Successive replacements in a nanobody against tail protein X

The target was tail protein X, a bacterial protein, and the binder was a nanobody; residues in both are numbered sequentially along the chains shown.

Target sequence: MIIIASDNDRLDYLVYKHLKSLDNFSLVLELNPHLITKTHLDAGDKVYLPDIAPNIKQESKSKTLW

Starting nanobody sequence: QVKLQESGGGLVQPGGSLRLSCASSVPISNFEYLGWYRQAPGKQRELVAGINSGYYTMYADSVKGRFTISRDDAKNTVFLQMNSLTTEDTAVYYCNALELRYDRVLSYWGQGTQVTVSS

Backbone model:
């Protein structure tokens, strides 16, 4: 999954928004070497997110709500 | 080459506190990201806290307000202060560091330190 950042976005917020947890944050950084040095993203930055689990997997989103 | 060594784990009563340390064999300024993860038996590893080279921090919702990540570059050490512990915090805690080398990210993990919260 690829997300296009807006100016001044935080990567942790985008990861949480789309993956509903930060459990794979280190993996996201490994997939995005061009972002690891940025505190805030620039508009147009491509953010590669792993295709893990929305609501049917054992991600913390479902477990923490229930 | 790069070695991360966790310490400070142990047995503690509910409501207690522990401070975990992760000592690095190289300057921690070499890393773009340092984090603490934990894994309880039979569960997937989960993020606890992270800190980047700009000192921005992130926390899992389950530990916000109770845990604090910090770093001391002079001591080559990252810390996790854990307060108000509950039995649900029982896990092996791992230190993780990410180093940017040219266009690749190299990942390093410690061996883990056991934290057990039990009365």
């Amino acid at each position: 999954m690829i997300i296009i950042a807006s100016d001044n976005d935080r990567l942790d917020y985008l990861v949480y928004k789309h993956l509903k947890s930060l459990d794979n944050f280190s993996l996201v950084l490994e997939l995005n070497p061009h972002l690891i040095t940025k505190t805030h993203l620039d508009a147009g930055d491509k953010v590669y997110l792993p295709d893990i689990a929305p609501n049917i997997k054992q991600e913390s989103k479902s477990k923490t709500l229930w | 080459q790069v070695k991360l060594q966790e310490s400070g784990g142990g047995l503690v009563q509910p409501g207690g506190s522990l401070r975990l340390s992760c000592a690095s064999s190289v300057p921690i300024s070499n890393f773009e990201y340092l984090g603490w993860y934990r894994q309880a038996p039979g569960k997937q590893r989960e993020l606890v806290a992270g800190i980047n080279s700009g000192y921005y921090t992130m926390y899992a919702d389950s530990v916000k307000g109770r845990f604090t990540i910090s770093r001391d570059d002079a001591k080559n050490t990252v810390f996790l202060q854990m307060n108000s512990l509950t039995t649900e915090d029982t896990a092996v805690y791992y230190c993780n560091a990410l180093e940017l080398r040219y266009d690749r990210v190299l990942s390093y993990w410690g061996q883990g330190t056991q934290v057990t919260v039990s009365s």

The structures and the outcomes described here were all computed, and no experiment stands behind any of them.

The first step took the starting nanobody as the parent and made two replacements, Y59T and L98I. Y59, in CDR2, only grazed the target's L22, whereas L98, in CDR3, lay against the target's S26, L29 and I36. Once both were introduced, the interaction between this binder and the target was predicted to weaken, and the parent was kept. The model gave no trustworthy placement for the variant, so its contacts cannot be read. L98I preserved the greasy character of the side chain and changed only its shape, which may have mattered at so well-packed a position, though Y59T may also have contributed.

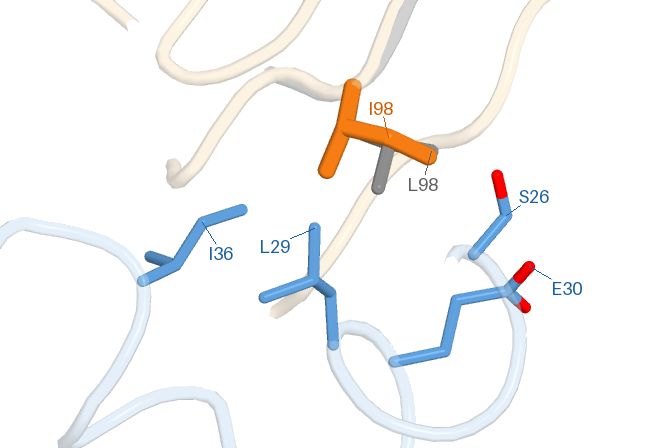
Close-up of L98I laid onto the earlier pose, with the old side chain in gray, the new one in orange and the target's S26, L29, E30 and I36 in blue. These views use one predicted model apiece and draw its polar contacts as dashes; only those that persist from model to model count as bonds in the text.

The second step, again from the starting design, combined E32N, T57L and E99W. In CDR1, E32 packed against the target's I36 and T37; in CDR2, T57 made slight contact with R10 and D12; in CDR3, E99 had no lasting contact. The complex between the target and the triple variant was predicted to bind less tightly than the parent, which therefore stayed in place. No reliable pose emerged, and nothing in the contacts shows which of the three replacements was responsible.

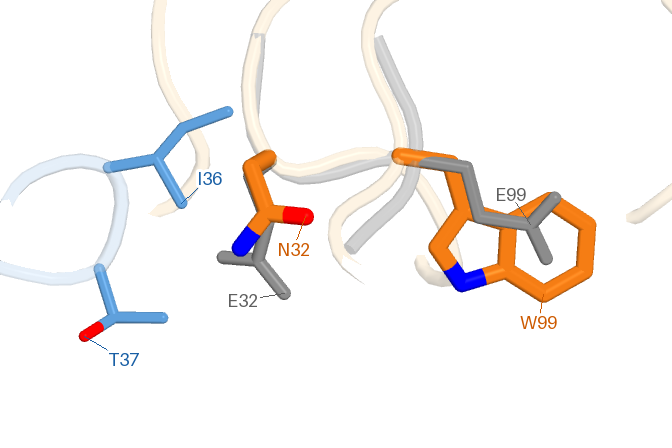
Close-up of E32N and E99W laid onto the earlier pose, with the target's I36 and T37.

The third step changed two CDR3 leucines of the same parent, L98Y and L100Y. L98 packed on the target's S26, L29 and I36, and L100 on I36 alone. The L98Y/L100Y variant should bind the target less tightly than the parent, according to the prediction, and it was set aside. Its placement was too uncertain for new contacts to be described. Tyrosine is bulkier than leucine and carries a polar hydroxyl, so two of them may have fitted poorly around I36.

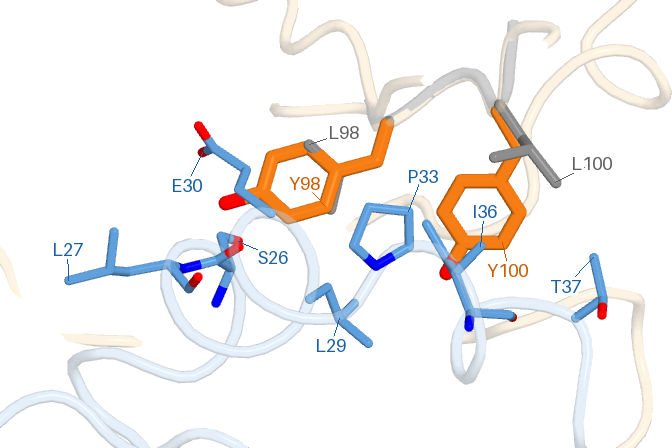
Close-up of L98Y and L100Y laid onto the earlier pose, with the target's S26, L29, P33 and I36 among the residues drawn.

The fourth step, from the unchanged starting design, joined Y33W, Y56L and L98E. Y33, in CDR1, packed on the target's F25 and L29; Y56, in CDR2, on T39 and H40; and L98 on S26, L29 and I36. With these replacements in place, the interaction between binder and target was predicted to weaken, and the parent was retained. The model could not position the variant dependably. L98E put a negative charge where a greasy side chain had faced L29 and I36, a likely cost, but the other two changes cannot be cleared.

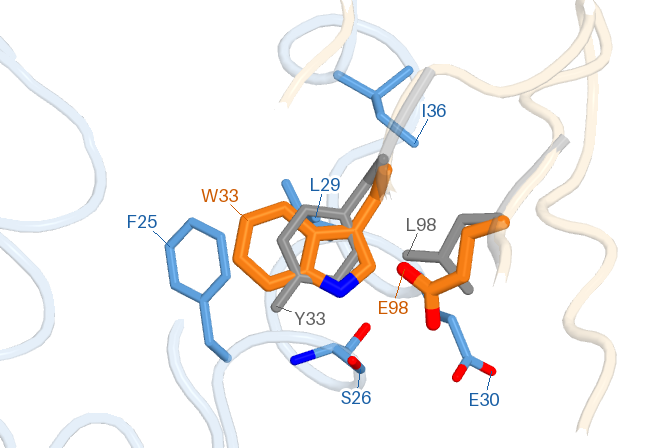
Close-up of Y33W and L98E laid onto the earlier pose, with the target's F25, S26, L29, E30 and I36.

The fifth step tried Y56K, Y59R and L100I on the same parent. Y56 packed on the target's T39 and H40, Y59 brushed L22, and L100 packed on I36. The complex between the target and this variant was predicted to bind less tightly than the parent, so none of the three was carried forward. The pose was again unreliable. Y56K exchanged an aromatic ring for a flexible charged chain, which may have given up packing, although the step does not separate its effect from the others.

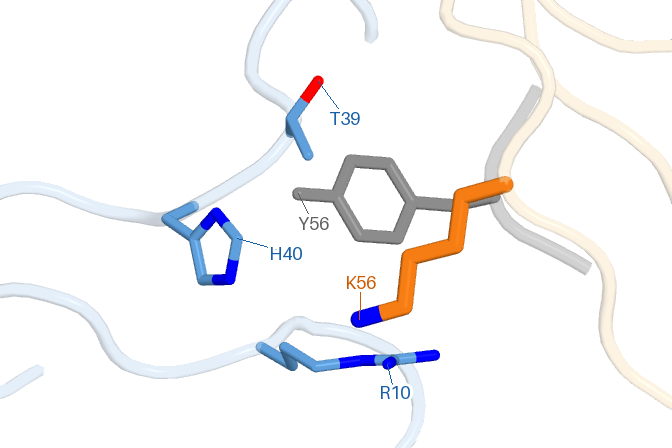
Close-up of Y56K laid onto the earlier pose, with the target's R10, T39 and H40.

The sixth step paired two CDR2 replacements, N52Y and Y56S, still on the starting design. N52 made only light contact with the target's T39, while Y56 packed on T39 and H40. The N52Y/Y56S variant should bind the target about as well as the parent, by prediction, and the parent was left unchanged. The binder shifted on the target. Y52 now packed on L11, F25, L29 and I36 and its side chain hydrogen-bonded to the backbone of L35, and M58 gained packing on L22, but S56 merely touched R10. The gains of the large aromatic at 52 may have been offset by the loss of the one at 56.

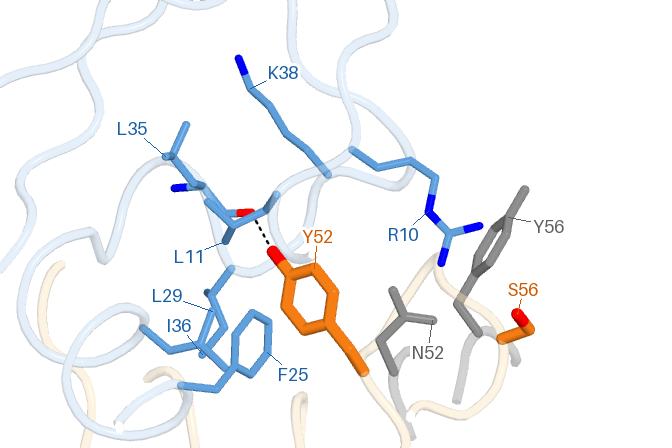
Close-up of N52Y and Y56S, with the target's R10, L11, F25, L29, L35, I36 and K38.

The seventh step made E32N and S53V on the starting design. E32 packed on the target's I36 and T37, and S53, in CDR2, had no steady contact. Once the pair was introduced, the interaction between this binder and the target was predicted to strengthen, and both replacements were carried into a new parent. N32 kept its packing on I36 but not on T37, which V53 now covered. A small greasy side chain at 53 plausibly added useful contact; whether E32N helped, or was only tolerated, remains open.

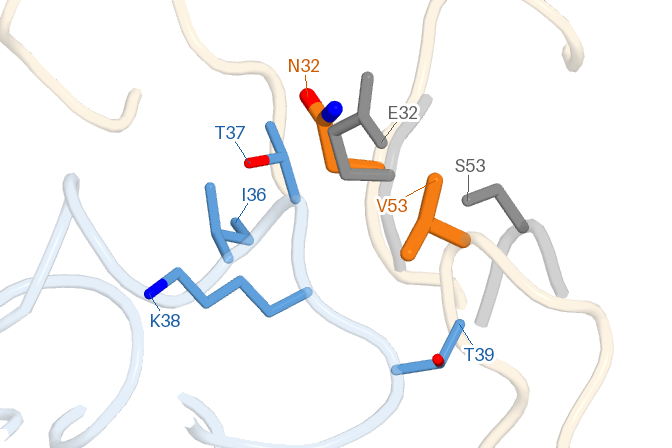
Close-up of E32N and S53V, with the target's I36, T37, K38 and T39.

The eighth step built G54R, Y56L and N96D on this new parent. In CDR2, G54 lightly touched the target's T39 and Y56 packed on T39 and H40; in CDR3, N96 hydrogen-bonded to S26. The complex between the target and the triple variant was predicted to bind far less tightly than the parent, which was kept. No dependable pose was found. The changes introduced bulk and charge at 54, removed a ring at 56 and added negative charge at 96, and the result does not distinguish among them.

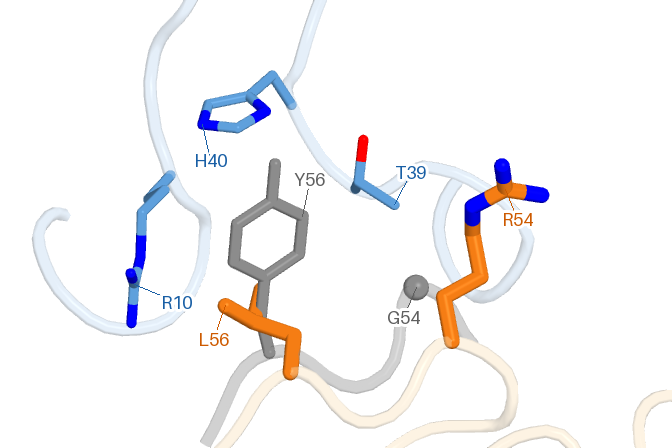
Close-up of G54R and Y56L laid onto the earlier pose, with the target's R10, T39 and H40.

The ninth step combined M58K, in CDR2, with D103W, in CDR3. M58 packed on the target's D12 and F25, and D103 just reached P33. The M58K/D103W variant should bind the target far less tightly than the parent, on the computed evidence, and it was discarded. Its contacts could not be assigned. Lysine might have been attracted to D12, but its charge suits F25 poorly, which is one possible reason; the much larger tryptophan at 103 is another suspect.

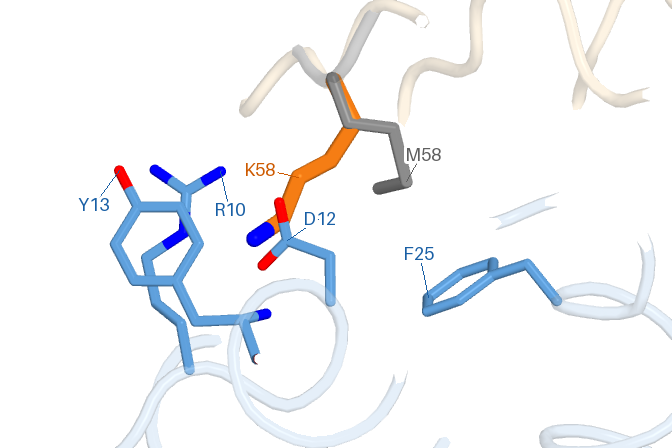
Close-up of M58K laid onto the earlier pose, with the target's R10, D12, Y13 and F25.

The tenth step introduced N52R and E99W into the parent from the seventh. N52 had slight contact with the target's K38 and T39, and E99 had none that lasted. With both in place, the interaction between binder and target was predicted to strengthen, and the two replacements joined the parent. R52 packed on F25, and its side chain hydrogen-bonded to the backbone of L35, I36 and K38. W99 still found no steady partner, and the hydrogen bond from T57's backbone to R10 was lost. The long, polar arginine probably accounts for much of the gain, since the new contacts were its own.

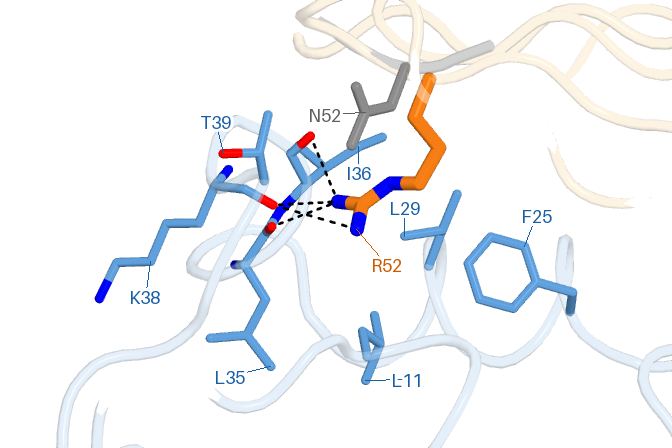
Close-up of N52R, with the target's L11, F25, L29, L35, I36, K38 and T39.

The eleventh step added Y55D, T57L and D103G to that parent. Neither Y55 nor T57, both in CDR2, held a steady contact, and D103 barely reached the target's P33. The complex between the target and this variant was predicted to bind more tightly than the parent, and all three replacements were carried forward. The new residues themselves gained nothing: D55 and L57 remained without steady contact, and G103 still only brushed P33. Elsewhere, V53 now packed on T39, V105 on L29 and S107 on E30. The benefit may therefore have been indirect, and the contacts do not say which replacement produced it.

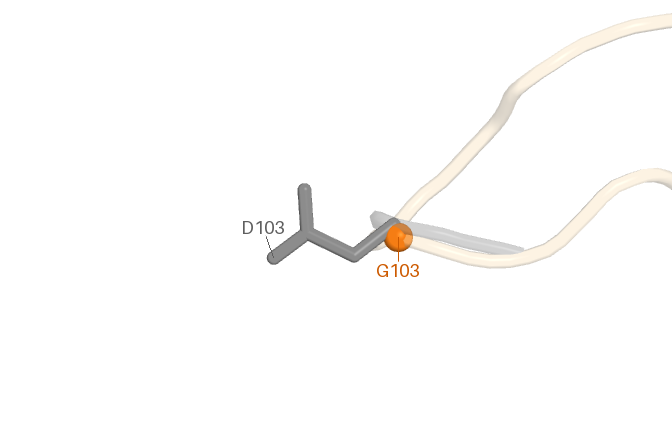
Close-up of D103G, with the old binder laid onto the new pose and no target residue near enough to be drawn.

The twelfth step placed L98S and V105L, both in CDR3, on the newly enlarged parent. L98 packed on the target's S26, L29 and I36, and V105 on L29, E30, P33 and I36. The L98S/V105L variant should bind the target far less tightly than the parent, as predicted, and the parent stood. S98 retained only a faint contact with L29, while L105 kept L29, E30 and I36 but lost P33. Serine, small and polar, probably could not replace the packing of leucine at 98.

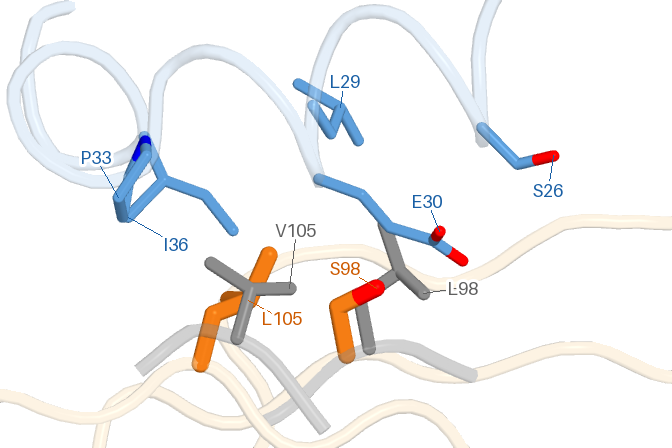
Close-up of L98S and V105L, with the target's S26, L29, E30, P33 and I36.

The thirteenth step tested Y33I and Y56F. Y33 packed on the target's F25 and L29; in this parent Y56 packed on R10 and D12 and also hydrogen-bonded to D12. Once these replacements were introduced, the interaction between this binder and the target was predicted to weaken greatly, and neither was kept. The pose was not credible enough to interpret. Phenylalanine lacks the hydroxyl of tyrosine and so could not preserve the hydrogen bond to D12, a plausible part of the loss alongside the missing ring at 33.

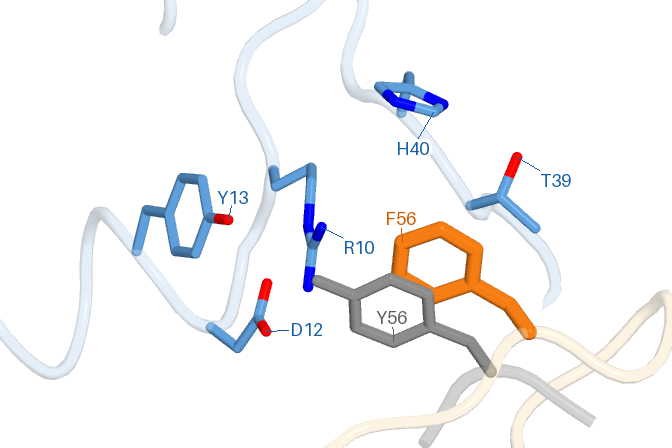
Close-up of Y56F, with the target's R10, D12, Y13, T39 and H40.

The fourteenth step united R52L, L98D and G103E. R52 packed on the target's F25 and hydrogen-bonded through its side chain to the backbone of L35, I36 and K38; L98 packed on S26, L29 and I36; G103 skimmed P33. The complex between the target and the triple variant was predicted to bind far less tightly than the parent, which was retained. No firm placement resulted. Leucine at 52 cannot form the side-chain hydrogen bonds of arginine, and aspartate at 98 puts charge among greasy neighbors; either could have contributed.

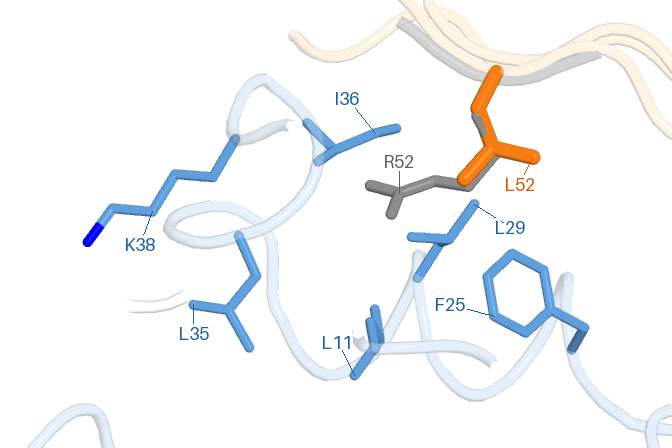
Close-up of R52L laid onto the earlier pose, with the target's L11, F25, L29, L35, I36 and K38.

The fifteenth step altered three CDR3 residues, L100R, V105M and L106I. L100 packed on the target's I36, V105 on L29, E30, P33 and I36, and L106 had no steady contact. The L100R/V105M/L106I variant should bind the target far less tightly than the parent, the prediction indicated, so the parent remained. R100 packed on P33 and its side chain hydrogen-bonded to P33's backbone, and Y56 gained T39. Against this, M105 lost L29, and L98 lost I36, as did position 100. The polar gain apparently did not repay the lost greasy packing.

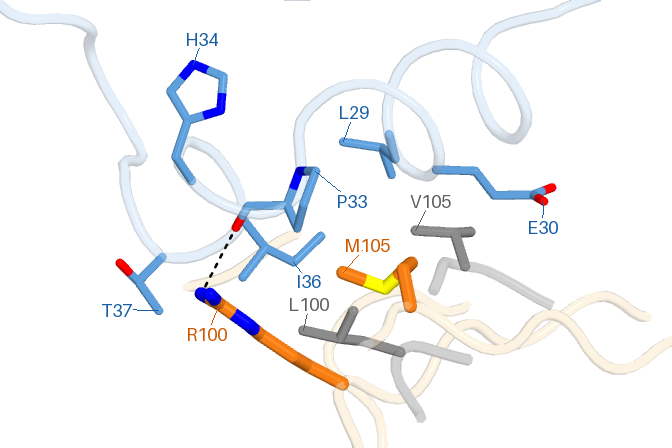
Close-up of L100R and V105M, with the target's L29, E30, P33, H34, I36 and T37.

The sixteenth step combined N32V and V105K. N32 packed on the target's I36, and V105 on L29, E30, P33 and I36. With the two in place, the interaction between binder and target was predicted to weaken greatly, and both were dropped. The model offered no secure pose. Lysine could in principle attract E30, but its charge is a poor match for L29, P33 and I36, which may explain part of the loss; the share due to N32V is unknown.

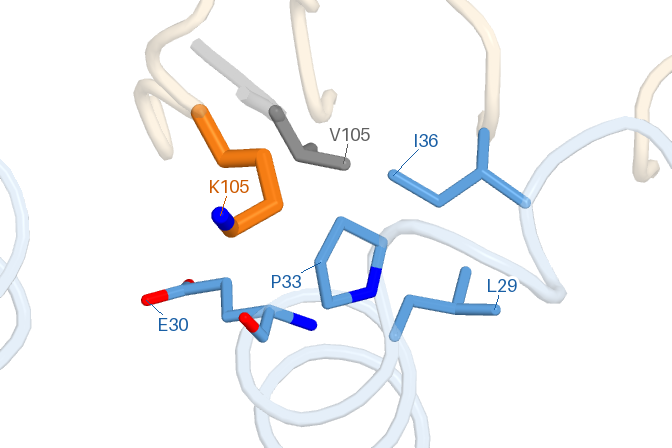
Close-up of V105K, with the target's L29, E30, P33 and I36.

The seventeenth step made Y33G and V53I. Y33 packed on the target's F25 and L29, and V53 on T37 and T39. The complex between the target and this variant was predicted to bind far less tightly than the parent, and the parent was left as it was. New contacts could not be established. Glycine has no side chain with which to cover F25 and L29, so Y33G is the likelier source of the loss.

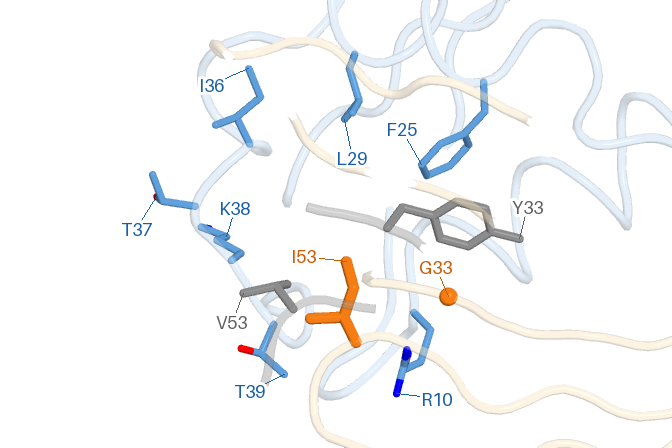
Close-up of Y33G and V53I, with the target's F25, L29, T37 and T39 among the residues drawn.

The eighteenth step introduced G103A, L106K and S107F in CDR3. G103 barely met the target's P33, L106 had no steady contact, and S107 packed on E30. The triple variant should bind the target far less tightly than the parent, by prediction, and it was not adopted. Its pose was unresolved. Phenylalanine is much larger than serine and offers nothing polar to E30, a possible reason, but the three changes were not separated.

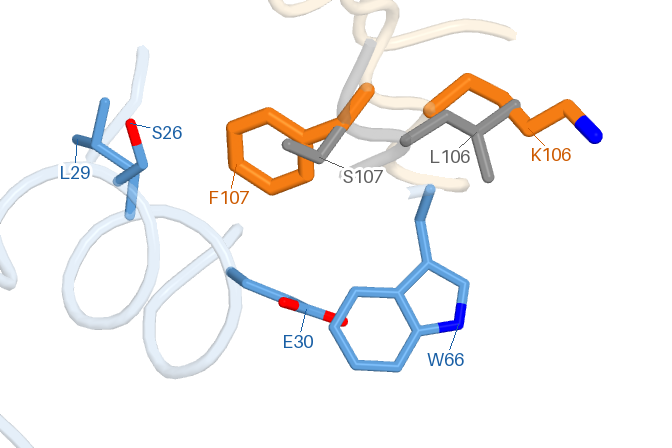
Close-up of L106K and S107F, with the target's S26, L29, E30 and W66.

The nineteenth step paired R52N with V53I. R52 packed on the target's F25 and its side chain hydrogen-bonded to the backbone of L35, I36 and K38; V53 packed on T37 and T39. Once both were introduced, the interaction between this binder and the target was predicted to weaken greatly, and the parent was kept. N52 still packed on F25 but lost all three backbone hydrogen bonds, and Y56 lost its contacts with D12. I53 touched the same threonines as before. The shorter side chain at 52 is therefore the likelier cause.

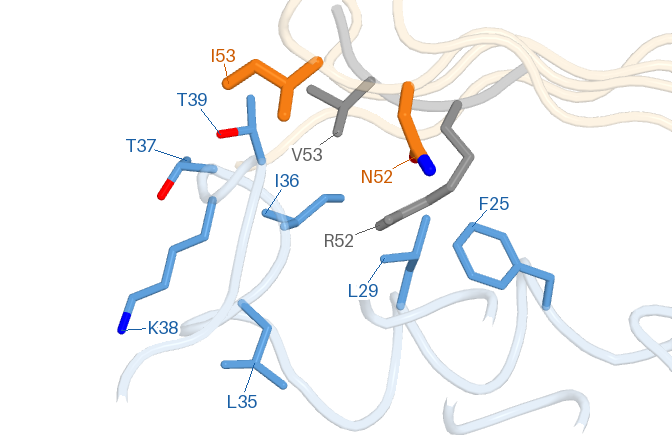
Close-up of R52N and V53I, with the target's F25, L29, L35, I36, T37, K38 and T39.

The best design overall was thus the parent formed at the eleventh step, which carried E32N, N52R, S53V, Y55D, T57L, E99W and D103G and was predicted to bind far more tightly than the starting nanobody.

Final nanobody sequence: QVKLQESGGGLVQPGGSLRLSCASSVPISNFNYLGWYRQAPGKQRELVAGIRVGDYLMYADSVKGRFTISRDDAKNTVFLQMNSLTTEDTAVYYCNALWLRYGRVLSYWGQGTQVTVSS

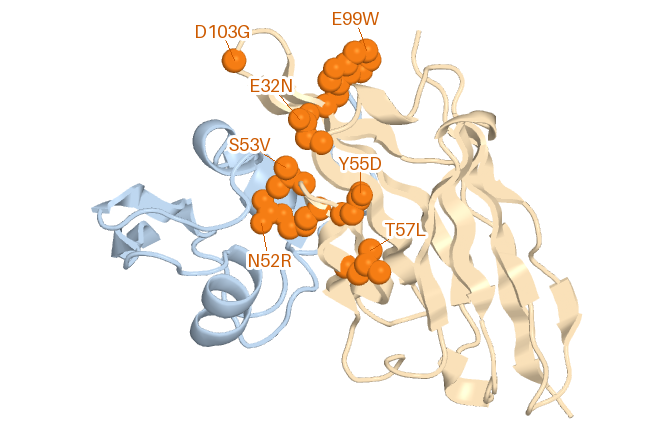
The whole final complex, with the target in pale blue, the binder in pale orange and the side chains that differ from the start as orange spheres.

What this target appears to want, as far as the predictions go, is a greasy CDR3 surface against its L29, P33 and I36, flanked by aromatic and polar contacts from CDR1 and CDR2. Every step changed at least two residues, so these lessons are tendencies rather than isolated effects. At binder position 98 the predictions favor leucine: isoleucine, tyrosine, serine and both acidic residues all appeared in weaker variants. Leucine at 100 and valine at 105 are favored likewise, and charge at either is best avoided. Position 33 favors tyrosine against F25 and L29, with tryptophan, isoleucine and glycine all found in losing combinations.

In CDR2, position 52 favors a long side chain able to hydrogen-bond to the backbone of L35, I36 and K38. Arginine did this in the best design, tyrosine reached L35 in a variant that held level, and leucine and asparagine accompanied large losses. Valine suits 53, beside T37 and T39; isoleucine kept those contacts, and its own effect is unclear. Tyrosine at 56, with both ring and hydroxyl, is favored near R10 and D12, and methionine at 58 is a sound choice against D12 and F25. N96 should probably be kept for its hydrogen bond to S26.

Context also matters. E32N, T57L and E99W appeared together in a weaker variant, yet each was later carried forward in other company, so a replacement that fails in one combination need not be abandoned. The small residues at 103 and 107 are safer left alone, since larger ones there came only with losses.